# Designing a minibinder for a secreted protein from Nonomuraea

Target, a secreted protein from Nonomuraea (possibly one domain of it): MQTTWRRIQAGAAAVGAAAAITFGVPAEAQAAVGWLHFSGHDSVLDPPKGCHRMWAPEMTVVNNTDATVSFYGDVECFTNATAIIHSGKQGPVRKLTQSYLVWR

Starting binder: SFEEIIEYMREVREAWHEFKANPGDLEIARSLYEELLDLLADARRVYDRLKKEAAEKGLEEEDEVLAEYAARIDNLEDKAEEVKAAIEALQ

This is the structural model for those sequences.
């Protein structure tokens, strides 16, 4: 009953919600450097690495950070990524996107 | 298989939500922690196999699937550390 293949999540700050959420491992909980832009929504400066909650309709994301960012249909980065946007790139994310992961 | 992965991920996700809804319940936290450690062990095993297969093909540095899998293992480790800290605070 132990053998399973899995996807991974963490709760993180939602877009526009500053406070609540999960701390990463202190010594390694670093931020990406730069701006993550969401069309029609607030941008995020120096997003912490790890999973962040969001809710958005279909939109364009511009990744002006030094980290890769992937997007998910669940709130904890648990399922398969629906978009992967590398450093310096941009691309669409699907409606019903509910989380994104800033890579280490 | 994907079906087994999806089902186990659903179970872990449900346990995570139960933990967040009941942060003072030591039994819930311990059960989730055990599930997360089992998940991590399996994920690392799969990652090591995929990395070896990519290395045999000379593709390990350009394998985007492998890189995404590693990022998600990192995320799972963060969750396990959060639960461990909660257990220590409750004991």

All structures and outcomes described here were computed, and none has been tested by experiment.

## Contacts around target F78 and W103

The M9R mutant was predicted to bind the target better than the starting design. M9, in a binder loop, had packed against target F78, whereas the arginine made no lasting contact, and the binder shifted on the target. The contacts did not explain the gain. This mutant became the best design so far.

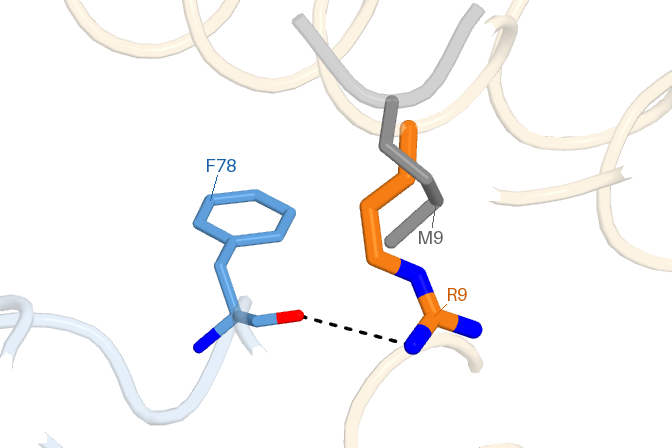
M9R near target F78, with the old side chain in gray, the new one in orange and target residues in blue. Throughout, dashed lines are the polar contacts of just the one model drawn; the text counts only contacts that most of the models share.

Incorporating W16F/A67G/E68V/R72Q was predicted to boost affinity. In binder helix 2, F16 covered target E76 and F78 as the tryptophan had. In helix 4, G67 only grazed target W103, while V68 stayed against that ring but lost target I84. Position 72 traded a hydrogen bond to target N80 for bonds to target Y72 and the C77 backbone. As the pose shifted, binder R9 took over the bond to N80, and binder K20 approached the similarly charged target R53. Smaller side chains may have let helix 4 settle better, although no single change could be credited. All four were carried forward.

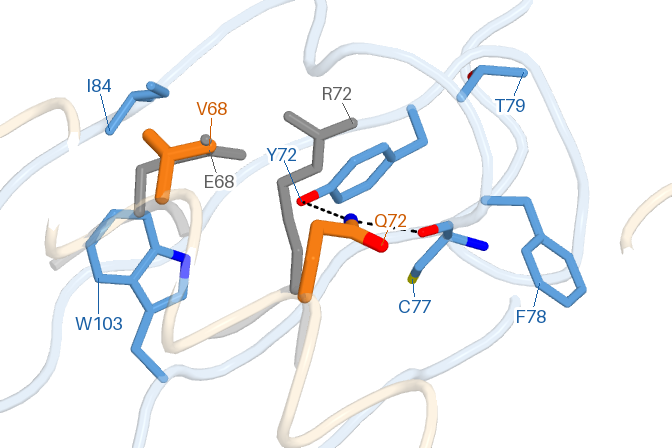
R72Q and E68V with target Y72, C77, F78, T79, I84 and W103.

The model suggested that I6K left affinity about where it had been. Neither residue at this helix 1 position held a contact with the target. The pose moved and binder K20 drew away from target R53, with no evident benefit, so the change was not kept.

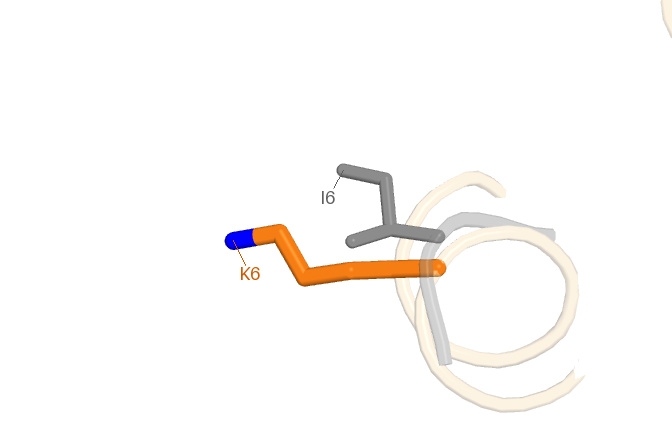
I6K, with no target residue close enough to be drawn.

Given R9W, the binder was expected to bind the target less well. The loop gave up its hydrogen bond to target N80 and packed on target F78 instead, in a shifted pose. Methionine had also packed there and also fared worse than arginine, suggesting that this position suited a polar side chain better than a hydrophobic one. R9 was retained.

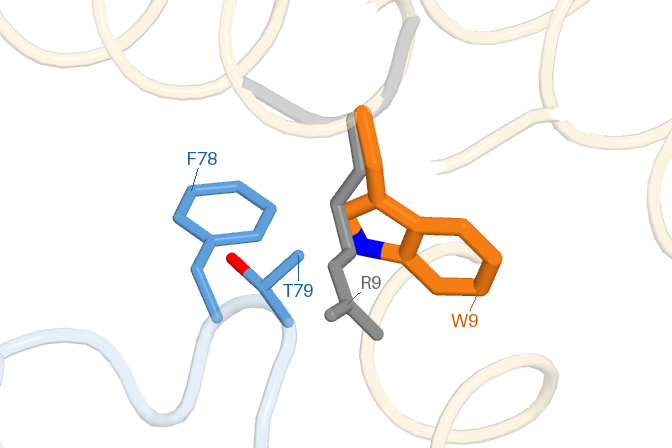
R9W beside target F78 and T79.

## The helices and the target's E76 loop

The F16Y/E18V/E27I/E34K mutant probably bound more weakly, according to the prediction. Binder Y16 still lay against target E76 and F78, and the other positions, in helices 2 and 3, had no stable contacts before or after. However, the pose shifted and the salt bridge from binder K79 to target E76 broke. That loss may have mattered, but it could not be traced to one change. The mutant was set aside.

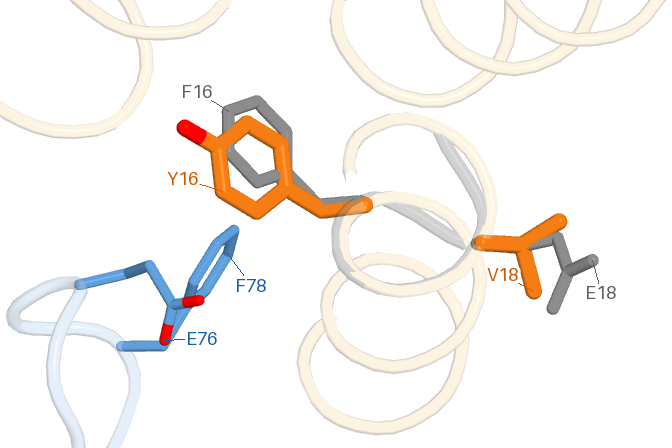
F16Y and E18V with target E76 and F78.

Incorporating F16Y/E18T/E34S/G67L was predicted to reduce affinity sharply, and no reliable pose emerged. Binder positions 18 and 34 had been off the interface, and F16Y had been compatible with a pose in the previous mutant. Suspicion therefore fell on G67L, which put a bulky side chain where glycine had skimmed target W103. Crowding was plausible but unproven, and none of the changes was kept.

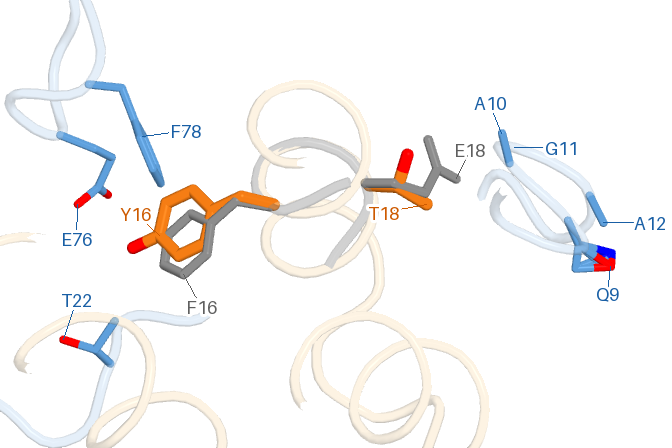
F16Y and E18T overlaid on the earlier pose, with target residues including E76 and F78.

The model suggested that R9L/A21Y/Q72V/N75K left affinity far lower than in the best design so far. It could not place this binder with confidence. Binder A21 had made no contact, but R9 had bonded to target N80, Q72 to target Y72 and the C77 backbone, and N75 to the target backbone at E76 and C77 while packing on L101. Leucine and valine side chains cannot form hydrogen bonds, and lysine lacks the short reach of asparagine. Several polar anchors were probably lost together, and the mutant was dropped.

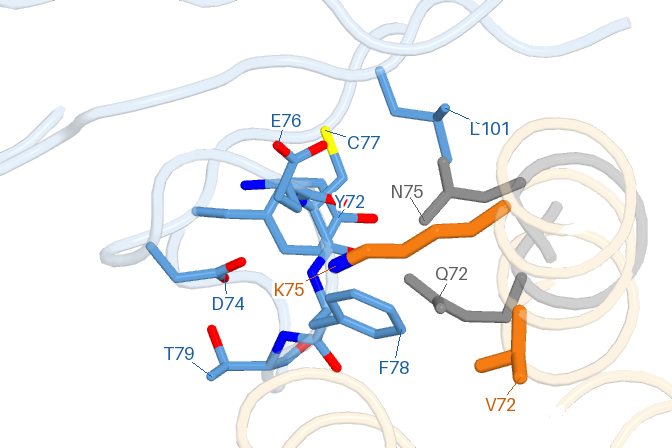
N75K and Q72V overlaid on the earlier pose, with target Y72, E76, C77, F78 and L101 among the residues drawn.

With K79E alone, the binder was expected to bind far worse, and its position on the target became uncertain. K79, in binder helix 4, had packed on target E76 and F78, formed a salt bridge with E76 and donated a hydrogen bond to its backbone. Glutamate could supply neither polar interaction and would probably repel E76. This isolated change was good evidence for keeping the lysine.

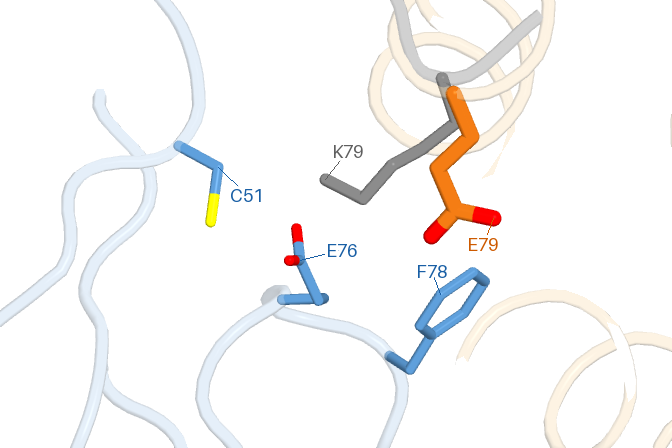
K79E overlaid on the earlier pose, with target C51, E76 and F78.

The E35S mutant bound about equally well in the prediction. This position in binder helix 3 had no persistent target contact with either side chain. As with I6K, the pose shifted and binder K20 left target R53, so that pairing of like charges appeared to cost little. The best design so far stood.

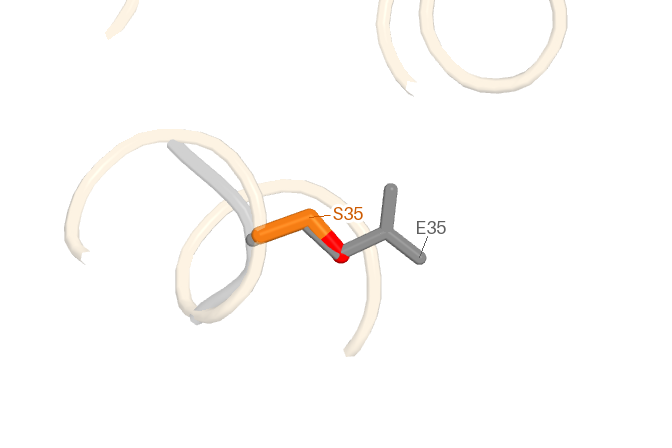
E35S, with no target residue in drawing range.

Incorporating R13H/A21R/E27Q/E35Q was predicted to lower affinity. Only position 13, in binder helix 2, was at the interface. Arginine had packed on target F78 and T79, whereas histidine met target D74 and F78 in a shifted pose. The shorter ring may have fitted this loop less well, though the other changes could have contributed. The mutant was not pursued.

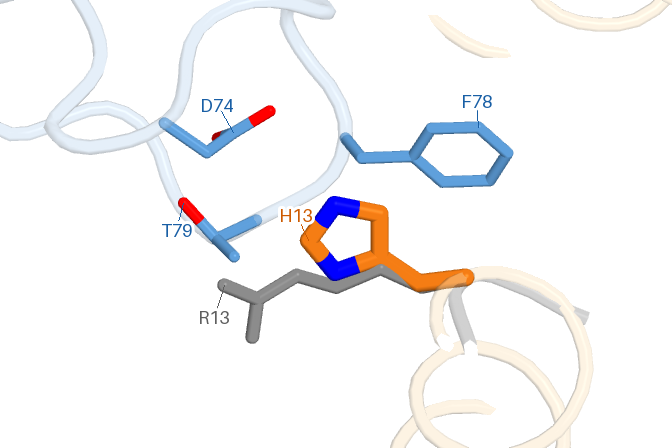
R13H with target D74, F78 and T79.

The model suggested that A86D left affinity lower than before. The pose moved, but neither residue at this position in binder helix 4 had a steady partner on the target, so the contacts offered no explanation. Aspartate is a poorer helix former than alanine, which may have played a part. Alanine was kept.

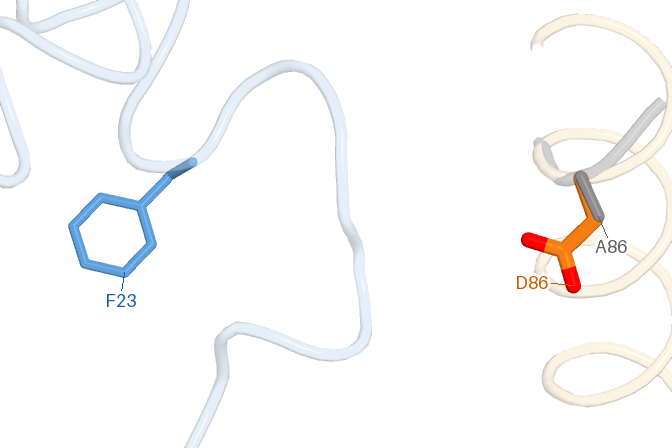
A86D with target F23.

Given D38E/Q72L/D74E/K79E, the binder was expected to bind much more weakly, and no dependable pose was found. Binder D38 had been off the interface, and binder D74 had rested against target R104. Leucine could not reproduce the hydrogen bonds from binder Q72 to target Y72 and C77. Since K79E had been very damaging by itself, little could be learned about its companions, and all were discarded.

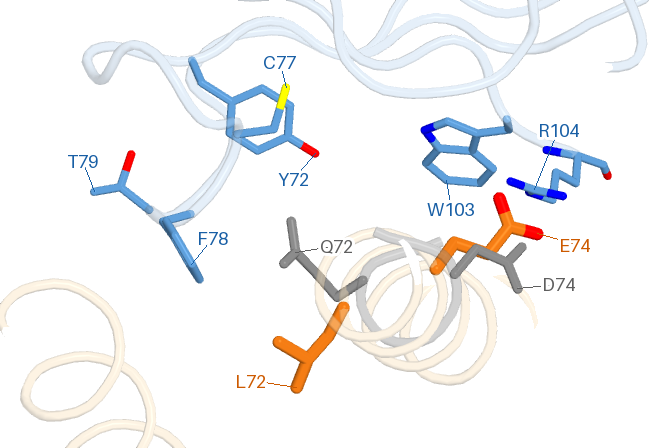
Q72L and D74E overlaid on the earlier pose, with target Y72, C77, F78, T79, W103 and R104.

## The binder's first loop and the surroundings of target F78

The L76G mutant was predicted to bind the target far better. L76, in binder helix 4, had packed on target F78, and glycine made no contact. The pose shifted, and the binder's first loop engaged the target differently: E7 packed on target T79 and hydrogen bonded to N80, while Y8 formed a backbone-to-backbone hydrogen bond with F78. Binder R9 released N80. Glycine usually destabilizes a helix, but removing the leucine apparently made room for the target's loop to meet the binder's. This mutant became the best design so far.

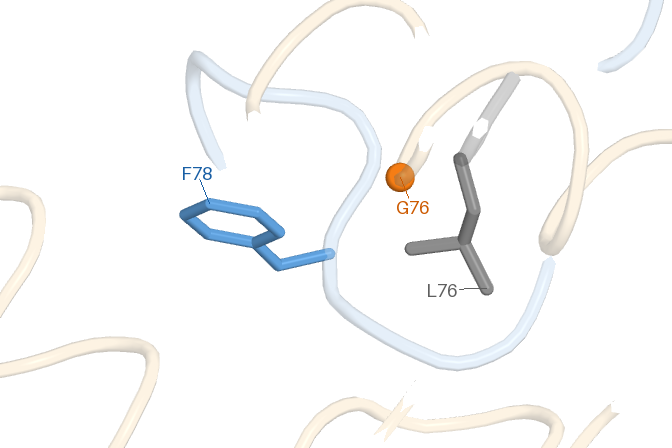
L76G beside target F78.

Incorporating R13Y was predicted to reduce affinity greatly. Binder R13 had packed on target F78, and tyrosine spread onto target D74 and E76 as well. Binder R9 gained a bond to the F78 backbone, but E7 lost target T79 and N80, and Y8 lost its backbone bond. Wider packing at one position evidently did not repay the disturbance to the loop, so arginine was retained.

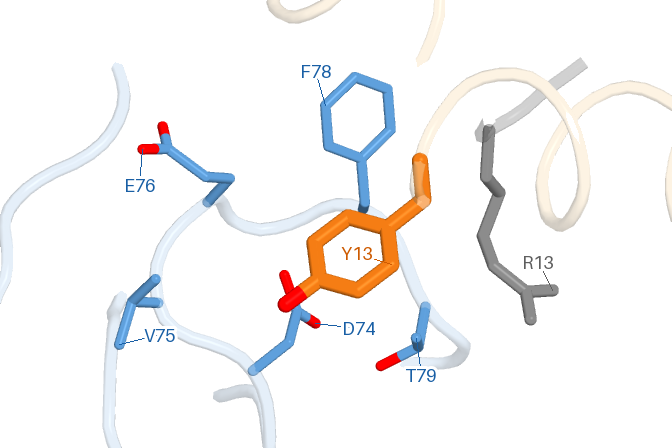
R13Y with target D74, V75, E76, F78 and T79.

The model suggested that R13F also left affinity far lower. Phenylalanine touched the same target residues as tyrosine, and the same contacts of binder E7 and Y8 disappeared. New bonds from binder R9 to target N80 and the F78 backbone did not compensate, nor did a salt bridge from binder K20 to target E76. The likely problem was thus the rigid ring or the lost charge, since removing the hydroxyl had not helped. R13 stayed.

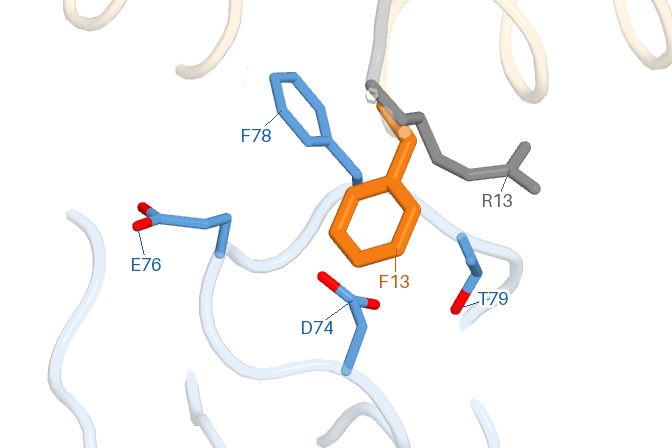
R13F with target D74, E76, F78 and T79.

## The edges of the interface

With E7D/Y8D/D74G/E82K, the binder was expected to bind far worse. The loop aspartates held none of the former contacts with target F78, T79 and N80, and binder G74 lost target R104. The binder adopted a different pose, in which its K82, at a previously uninvolved helix 4 position, touched target A20. Losing anchors on both the loop and the helix probably allowed this move. The mutant was set aside.

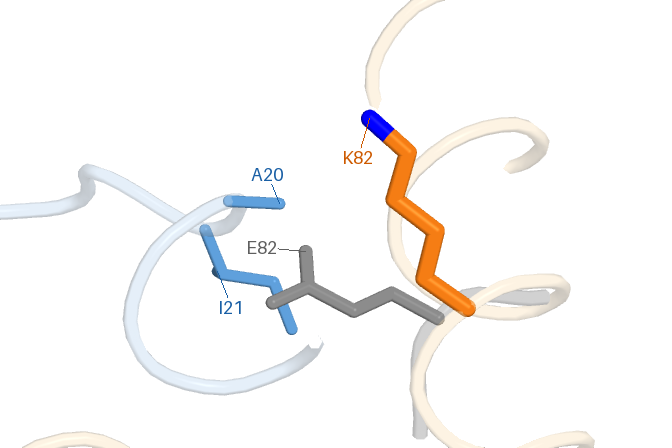
E82K with target A20 and I21.

The E3D/E7D/N75E/E82R mutant bound far more weakly in the prediction and could not be placed reliably. Binder E3 and E82 had made no regular contacts. At position 7, aspartate may have been too short to reach target N80. At position 75, glutamate lacked the amide that could donate hydrogen bonds to the target backbone at E76 and C77, and it brought negative charge near E76. The effects could not be separated, and no change was kept.

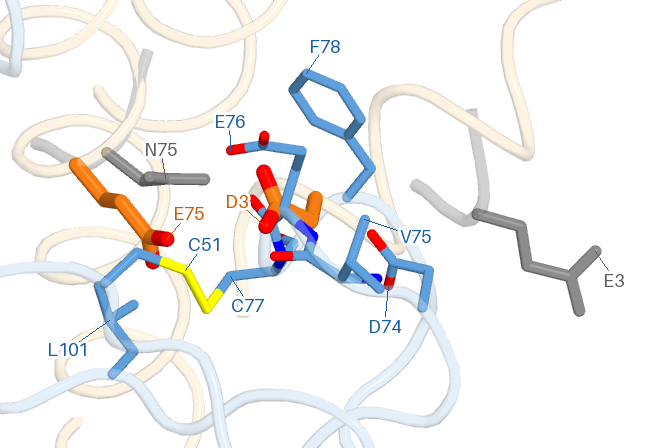
N75E and E3D overlaid on the earlier pose, with target residues including E76, C77, F78 and L101.

Incorporating E7D/K20H/E64M/V68L was predicted to lower affinity steeply. In the binder, H20 gained a hydrogen bond to target E76, which lysine had only brushed, and L68 packed on target I84 and W103 as valine had. M64 stayed against target I84 and H86 but lost the hydrogen bond to H86. Binder D7 again lost target T79 and N80, and the bonds from binder Y8 and K79 to the target backbone vanished. The lost hydrogen bonds probably outweighed the gain, and the mutant was dropped.

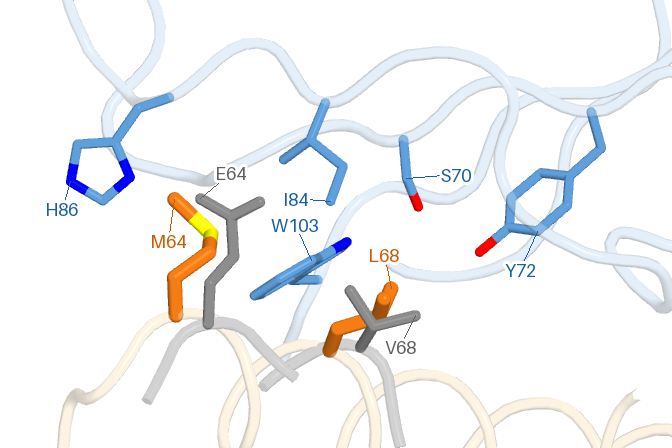
V68L and E64M with target S70, Y72, I84, H86 and W103.

The model suggested that R13I/H17Y/E82N/A86Y left affinity lower than in the best design so far. Binder I13 still packed on target F78, and binder Y17 packed on target V75 and F78, where histidine had only grazed V75 and E76. Binder positions 82 and 86 remained out of contact. The pose shifted, but the contacts gave no clear cause for the decline. These changes were not adopted.

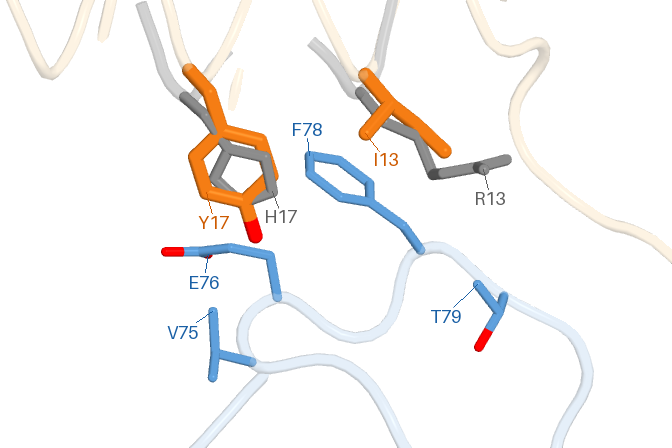
H17Y and R13I with target V75, E76, F78 and T79.

## What the predictions favored

The best design overall carried M9R/W16F/A67G/E68V/R72Q/L76G. Its modelled interface was confident, and it was predicted to bind far better than the starting design.

Final binder: SFEEIIEYRREVREAFHEFKANPGDLEIARSLYEELLDLLADARRVYDRLKKEAAEKGLEEEDEVLGVYAAQIDNGEDKAEEVKAAIEALQ

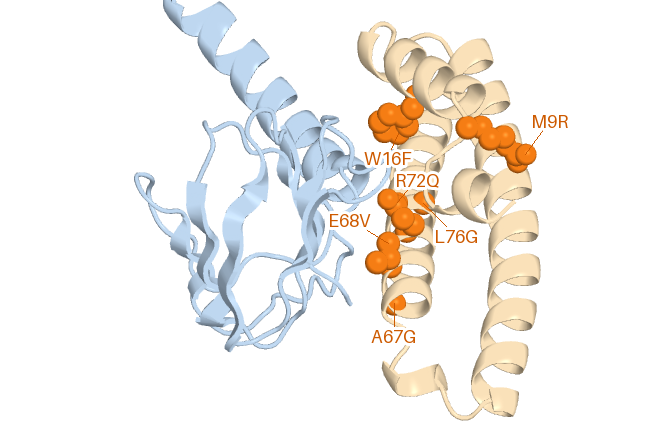
The final complex, with the target in pale blue, the binder in pale orange and the changed side chains as orange spheres.

The predictions favored a binder that surrounded the target's loop from E76 to N80. Binder Y8, R13, F16 and K79 packed around target F78, while glycine at binder position 76 apparently left the necessary room. The loop's backbone took hydrogen bonds from binder Y8, K79 and the neutral amides Q72 and N75. Target E76 called for a positive partner at binder position 79, and target N80 was met by a glutamate at position 7.

Along the rest of binder helix 4, the small hydrophobic V68 and A71 lay against target W103, E64 hydrogen bonded to target H86, and D74 and D78 faced target R104, with D78 forming a salt bridge. These preferences, like those at positions 7, 72 and 75, rested on contacts or combined changes and were less certain.

The single changes argued against glutamate at binder position 79, leucine at 76, large aromatic rings at 13, methionine or tryptophan at 9, and aspartate at 86. Above all, the predictions favored preserving the hydrogen bonds to the target's loop over adding bulk against F78.